# Interface replacements in a minibinder against the elongation factor G-binding protein zinc-finger domain

The target was the elongation factor G-binding protein C-terminal treble-clef zinc-finger domain-containing protein.

Target sequence: MRELDEKEIRDSFINCSKGEAGRIKLPAGFADGAVPWDDIDFLGWTDPGAPQRALLVVPGEEKPAGIVLRRPEAVKVSAMRSSMCRICLTDHASSGVGLFVAPLAGPAGRRGNTVGEYICSDLACSLYLRGKRQPKMRLVRREETLTLQERIARAMTNLAAFTDRVAAG

Starting binder sequence: QPPKLYTVYYKDKDGNKRKSTLPVADDVKDMTVEELRKEFEAHGITNLSEKRQKKILKEMKAL

The two are predicted to dock like this:
Amino acid sequence: MRELDEKEIRDSFINCSKGEAGRIKLPAGFADGAVPWDDIDFLGWTDPGAPQRALLVVPGEEKPAGIVLRRPEAVKVSAMRSSMCRICLTDHASSGVGLFVAPLAGPAGRRGNTVGEYICSDLACSLYLRGKRQPKMRLVRREETLTLQERIARAMTNLAAFTDRVAAG
Amino acid sequence: QPPKLYTVYYKDKDGNKRKSTLPVADDVKDMTVEELRKEFEAHGITNLSEKRQKKILKEMKAL
């Protein structure tokens, strides 16, 4: 993805206040130029100061869309079964997939109304798609006929569908 | 394939009406009511009787 600066990231959020956006801690390595922009299709990270807060910044045609997420610590629904990320479709063993919950944009989200999605717990979908990170699952691979670029496009379509649900609030 | 979605209406701990629109897990057919309960508690989806949770799981399985 195109490199984003701090202002672009903080101005992107649709489901929190400007004050909340100003208090978000940026990804590890952001200040050091260590973000692998060429290997990611979106930014996803856990707030270093708040382990139950996660952030997404999704490129758009005009401007990025930022989403604040929560995932409660130590939730292990279906931990004994494989789970699939609904963004990139990577299969994970154990807790490799988490249910993330986002407040809706606007007044509904301020009242506590939310939407959820199953996403890679480390938010590293782009690395799994590229084979730069391997899930802990060792058994069955899905048969896949799509190219890397087609798999990325599918993941970005799935991610856009989630961001649209947040925005529709 | 777009995910199947289920909207849960509930009251929070303060009695305020809320809703959460959640994806139906790919393995929902193997999910137990206890697993659903733990997920709901973890996300603050409260004030649902066991009977209501069983109904929700049945409806999710039927999607």
């Amino acid at each position: 993805m195109r490199e984003l600066d701090e202002k672009e990231i903080r101005d992107s959020f649709i489901n929190c206040s400007k004050g909340e956006a100003g208090r978000i801690k940026l990804p590890a390595g952001f200040a050091d130029g260590a973000v692998p922009w060429d290997d990611i299709d979106f930014l996803g990270w856990t707030d270093p100061g708040a382990p139950q807060r996660a952030l997404l910044v999704v490129p758009g045609e005009e401007k990025p869309a930022g989403i604040v997420l929560r995932r409660p610590e130590a939730v292990k629904v279906s931990a004994m079964r494989s789970s699939m990320c609904r963004i990139c479709l990577t299969d994970h063993a154990s807790s490799g997939v988490g249910l993330f919950v986002a407040p809706l944009a606007g007044p509904a989200g301020r009242r506590g109304n939310t939407v959820g999605e199953y996403i890679c717990s480390d938010l590293a979908c782009s690395l799994y798609l590229r084979g730069k990170r391997q899930p802990k699952m060792r058994l069955v691979r899905r048969e896949e006929t799509l190219t890397l670029q087609e798999r990325i496009a599918r993941a970005m379509t799935n991610l856009a569908a989630f961001t649209d649900r947040v925005a529709a609030g | 394939q777009p995910p199947k979605l289920y909207t849960v209406y509930y009251k929070d701990k303060d009695g305020n009406k809320r809703k959460s629109t959640l994806p139906v897990a790919d393995d929902v057919k193997d999910m137990t009511v206890e697993e659903l309960r733990k997920e709901f508690e973890a996300h603050g989806i409260t004030n649902l009787s066991e009977k209501r949770q069983k109904k929700i799981l049945k409806e999710m399985k039927a999607l």

All structures and binding effects were predicted computationally, and none was measured.

## The second strand and nearby loops

L22M/A25M/D26W was predicted to be strongly affinity-reducing, so the starting design remained the reference, the best design so far and the basis of the next variant. Binder W26 exchanged a loop salt bridge with target R86 for packing against M84. M25 still rested on target Y118, and strand position 22 stayed peripheral.

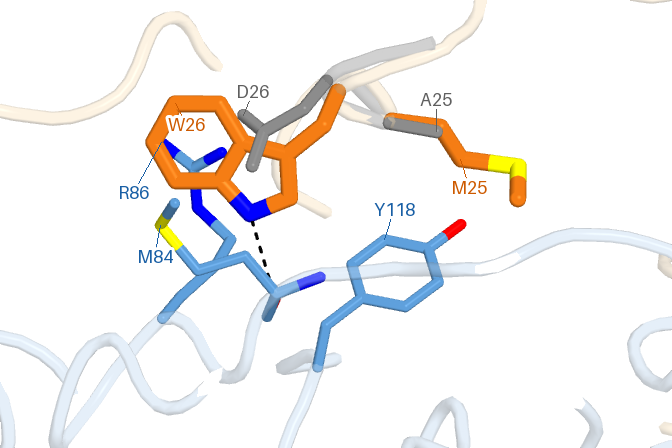
D26W and A25M near target M84, R86 and Y118, with old side chains gray, new ones orange and target residues blue. Each close-up shows one of several predicted models, with close polar atoms joined by dashes; the text goes by what most predictions agree on, which may be fewer bonds.

For S20A/P23H/M31Q, the prediction was much worse, with no reliable binding arrangement. In the reference, binder S20 hydrogen-bonded to target T114, P23 nestled against target L99, G116, E117 and Y118, and M31 was marginal. Histidine may have fitted poorly where the compact proline sat.

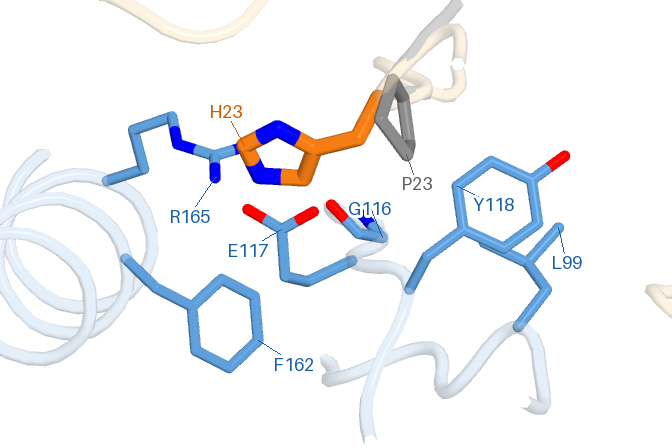
P23H overlaid on the reference pose, near target L99, G116, E117 and Y118.

The P23E/H43L change severely hurt predicted binding. The binder docked differently: strand position 23 paired with the backbone of target V140, while helix position 43 left target P72, L99 and V101 for D91, M137 and R141. One or both original residues probably helped set the orientation.

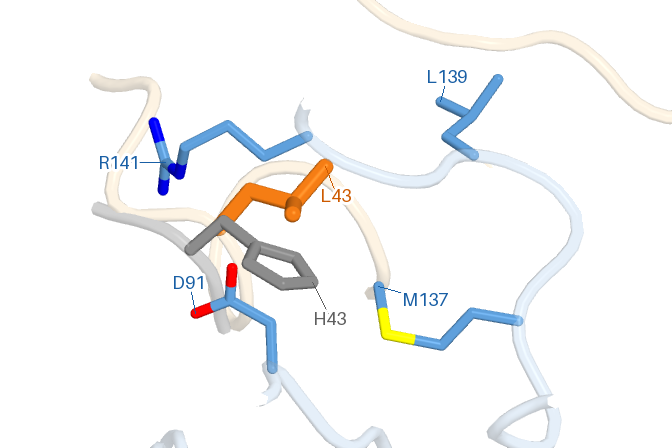
H43L near target D91, M137 and R141, with the old binder overlaid on the new pose.

P3F/Y10S/D26Y was predicted to strengthen binding and became the reference. In a shifted pose, binder F3 lay against target R86 and L89, where proline had only grazed R86. Y26 gave up the salt bridge to meet target M84 and hydrogen-bond to R142, while first-strand S10 made no lasting contact. Binder K4 and P23 also engaged target R86. The aromatic rings plausibly covered more nonpolar surface, although no replacement was tested alone.

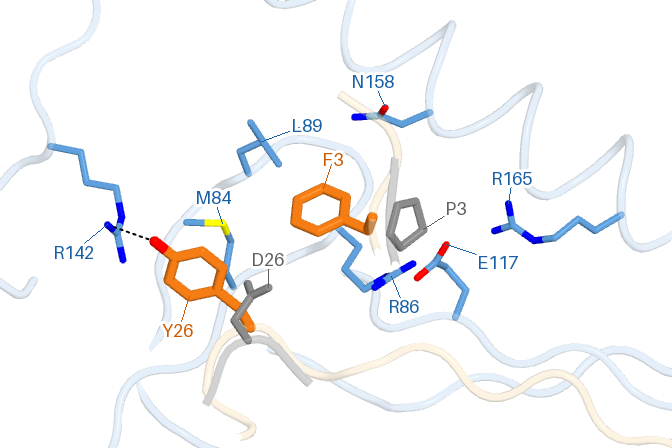
P3F and D26Y near target M84, R86, L89 and R142.

## The first helix and the N-terminal segment

A42E/H43R was classed as strongly affinity-reducing in the prediction, and the binder could not be placed reliably. Its A42 had adjoined target R70 and P72, and H43 had contacted target V101, T114 and V115. Long, charged side chains may have suited this partly nonpolar patch poorly.

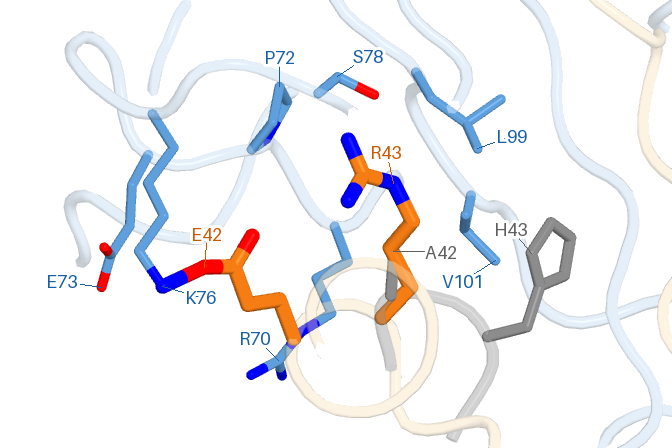
H43R and A42E near target R70, P72, L99 and V101.

In a word, the computed outcome of F3W/L5Q was worse. Binder W3 kept its neighbors and added a hydrogen bond to target N158, and first-strand Q5 still met target R165. Binder D30 lost its backbone hydrogen bond to target R81, but the contacts did not clearly explain the decline.

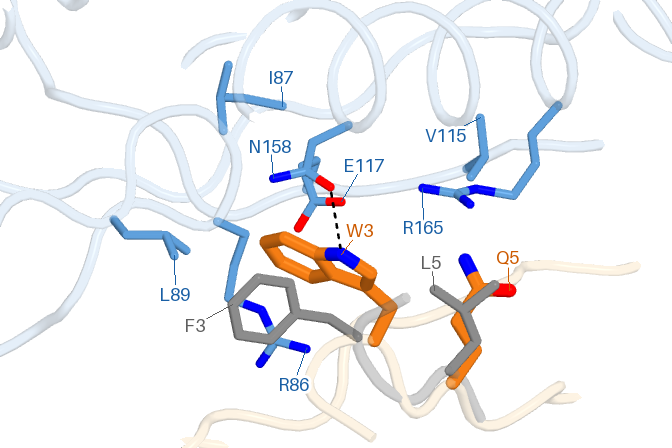
F3W and L5Q near target R86, L89, N158 and R165.

The P23Q/E39R change greatly hurt modelled binding and left no dependable pose. It removed the well-packed binder proline together with helix residue E39, which in this reference touched target L99 and hydrogen-bonded to Y118. Either the proline loss or the charge reversal could have been responsible.

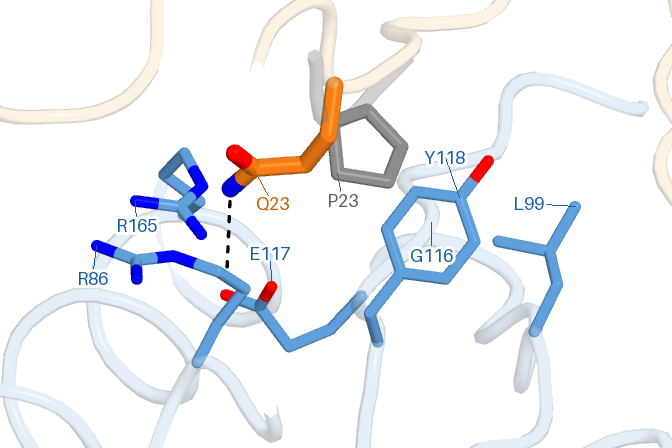
P23Q near target R86, L99, G116, E117 and Y118.

With K19M/E39A, predicted binding became much weaker. Binder M19 preserved the strand's backbone hydrogen bonds to target N113 and T114. A39, however, lost target Y118 and scarcely reached L99, making the shortened helix side chain the likelier cause.

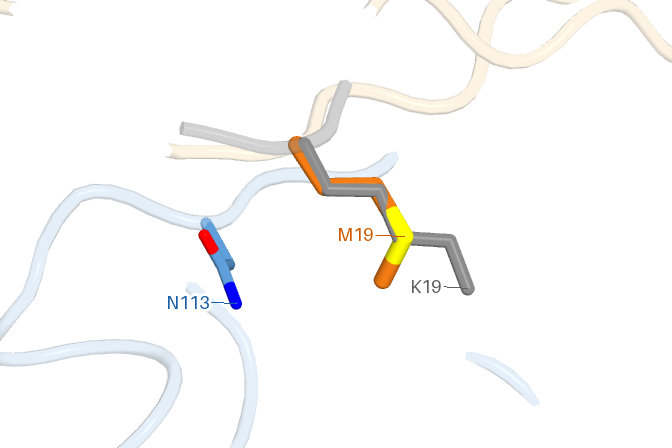
K19M beside target N113.

D30Y/E39W was computed to be strongly affinity-reducing. Binder Y30 lost target R81, and W39 lay against target M80 and L99 without the Y118 hydrogen bond. The pose shifted, perhaps to accommodate the larger rings, separating binder F3 from target L89 and binder T21 from target V115.

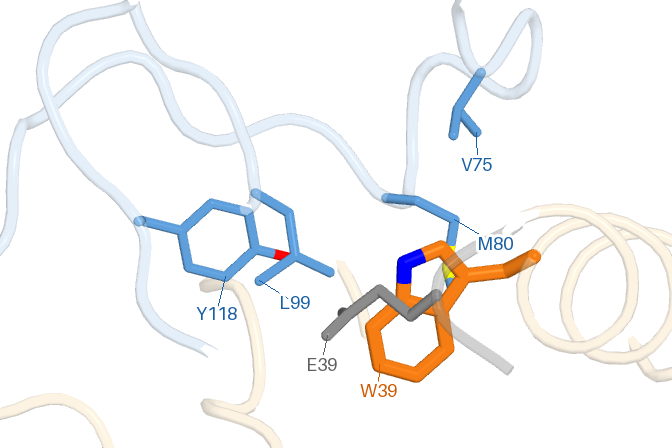
E39W near target V75, M80, L99 and Y118.

## The strand pairing and its flanks

The predicted result for R18I/P23K/Y26L was far worse, with no trustworthy placement. Binder R18 had contacted target G112, and Y26 had engaged target M84 and R142. Replacing P23 again coincided with loss of the pose, suggesting that its ring shape or backbone rigidity mattered.

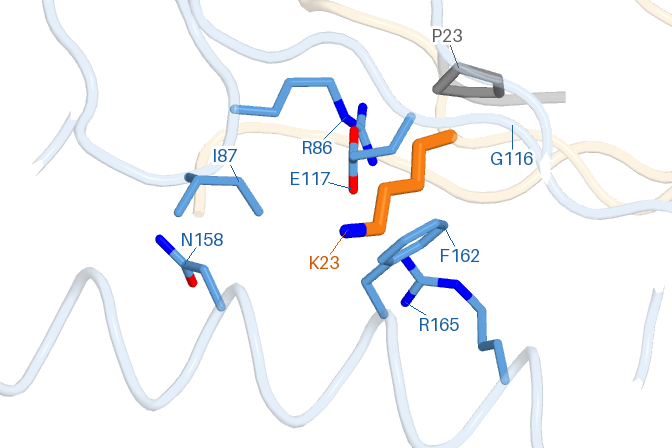
P23K overlaid on the reference pose, near target R86, G116, E117 and F162.

The A25F/M31N change in the binder loop sharply hurt predicted binding. F25 rested on target Y118 as alanine had, and N31 lost only glancing contacts with target R81 and Y118. These small differences did not account for so large a decline.

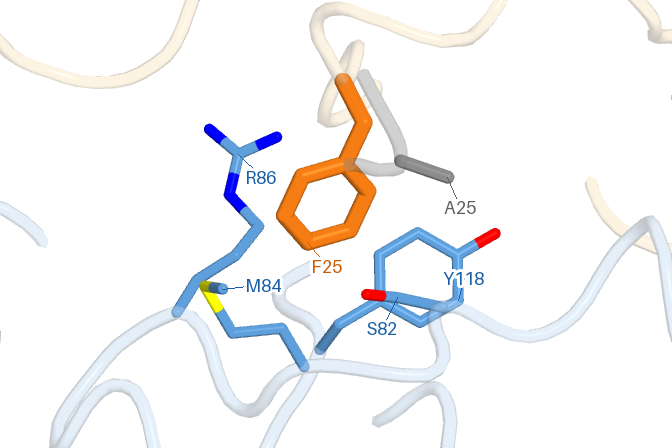
A25F near target S82, M84, R86 and Y118.

T21I/E39D made modelled binding stronger and was carried forward as the reference. Binder I21 retained backbone pairing with target T114 and G116 and packing against V115. D39 kept target L99 and the Y118 hydrogen bond, while binder S20 lost its bond to target T114. Isoleucine may have matched the nonpolar valine better, or the shorter acid may have fitted more neatly; the effects were not separated.

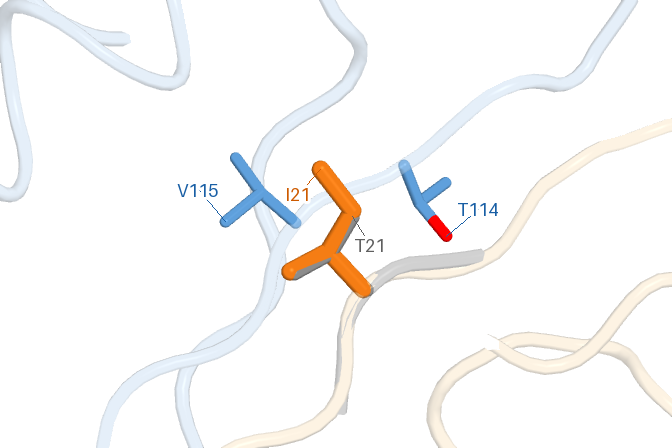
T21I beside target T114 and V115.

The prediction marked S20M/A42S/H43M as strongly affinity-reducing. Binder M20 met target T114, and S42 formed a backbone hydrogen bond to target R70. M43 abandoned target V101, V115 and the T114 hydrogen bond for R70, M80 and L99. The shifted binder also lost backbone bonds to target R86 and a salt bridge to R81, consistent with histidine helping to position the helix.

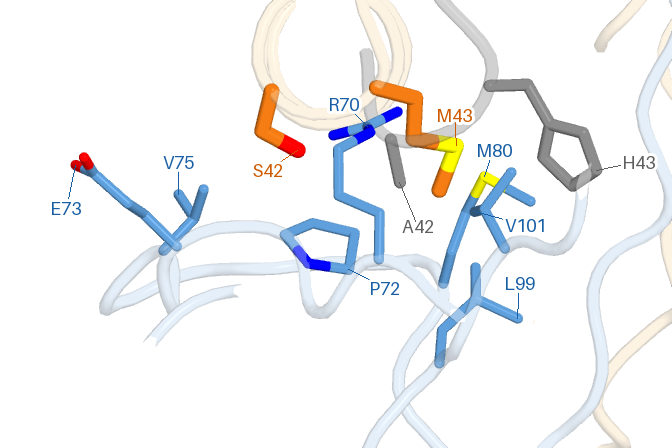
H43M and A42S near target R70, M80, L99 and V101.

## The first strand and surrounding loops

The computed effect of L5Y/N47T was essentially neutral, and the reference was retained. Binder Y5 kept target R165 and added V115 packing and a hydrogen bond to E117, while loop position 47 remained off the interface. The extra contacts brought no evident benefit.

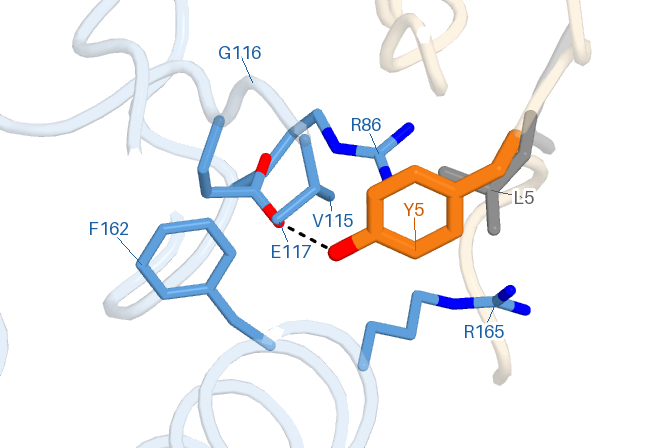
L5Y near target V115, E117 and R165.

The I21V/V24F/Y26K change hurt predicted binding. Binder V21 and F24 preserved their backbone bonds, and K26 kept target M84 while adding a salt bridge to D91. Binder S20 regained its bond to target T114, but K4 lost its backbone bond to target R86, a possible contributor.

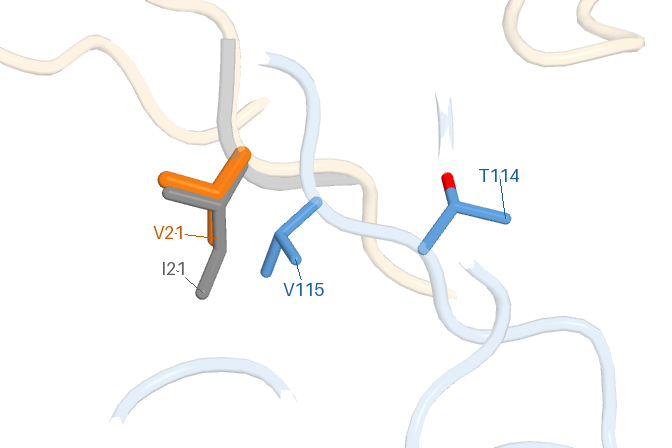
I21V beside target T114 and V115.

F3Y/D39M was expected to bind more weakly. Binder Y3 gained a hydrogen bond to target E117 but left L89. M39 still lay against target L99 and Y118 but lacked the carboxylate's hydrogen bond, suggesting that packing alone might be insufficient there.

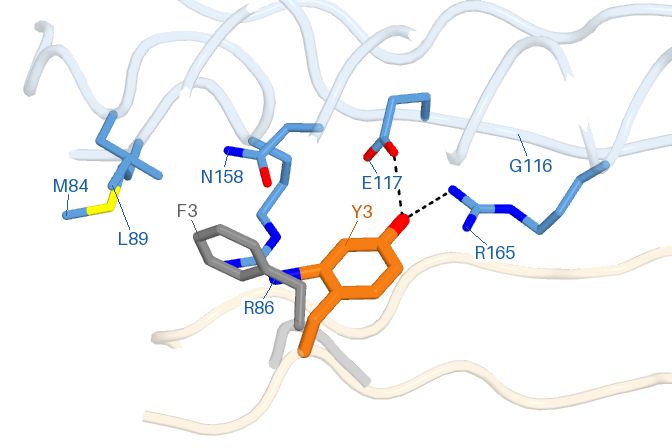
F3Y near target R86, L89 and E117.

I21Y/V24W/M31W was modelled as affinity-reducing. Binder Y21 kept the strand pairing and reached target L104 and R165, W24 retained its backbone bond to target R86, and W31 settled against target Y118. The broader contacts did not explain the loss.

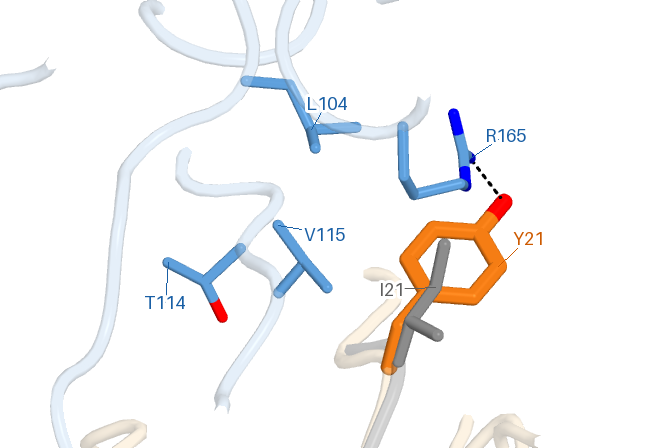
I21Y near target L104, T114, V115 and R165.

For R18Q/D27M/D30W, predicted binding was much worse. Binder Q18 leaned on target G112, but M27 lost the salt bridge and backbone bond to target R81, and W30 found no stable partner. Backbone bonds to target R86 and packing with M84 also disappeared. Removing the acidic residues may have loosened the loop from this arginine-bearing surface.

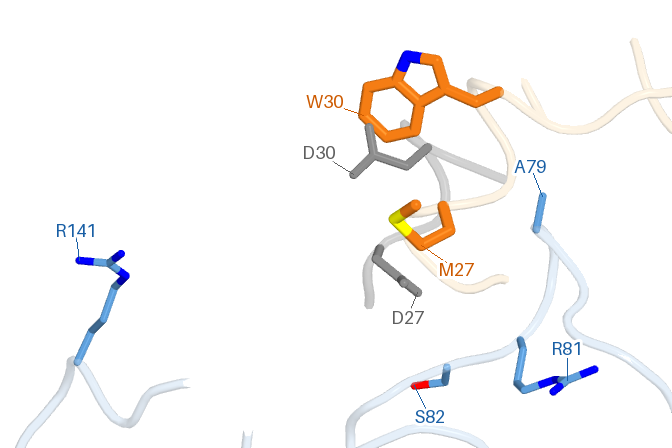
D27M and D30W near target A79, R81, S82 and R141.

## The whole interface

The best design carried P3F/Y10S/T21I/D26Y/E39D. It was predicted to bind far better than the start, with a confidently modelled interface.

Final binder sequence: QPFKLYTVYSKDKDGNKRKSILPVAYDVKDMTVEELRKDFEAHGITNLSEKRQKKILKEMKAL

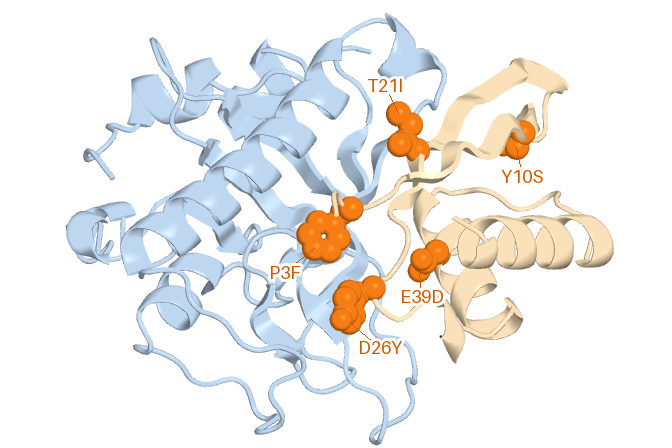
The final complex, with the target pale blue, the binder pale orange and side chains that differ from the start as orange spheres.

The predictions favored a binder strand paired through positions 19 and 21 with the backbone of target T114 and G116, with isoleucine at 21 beside V115 and proline at 23. Every variant replacing that proline lost the pose, although each carried other replacements. On the helix, they favored an acid at 39 to hydrogen-bond with target Y118, and histidine at 43 against target V101, T114 and V115.

Around this core, the preferred design placed F3 against target R86 and L89, Y26 against target M84, and a small A25 against target Y118. Its acidic D27 and E35 paired with target R81, while the backbones of K4 and V24 held target R86. The predictions disfavored variants that replaced P23 or H43, removed the acid at 27 or 39, or put bulky aromatics at loop positions 24, 25, 30 or 31, even when new contacts formed.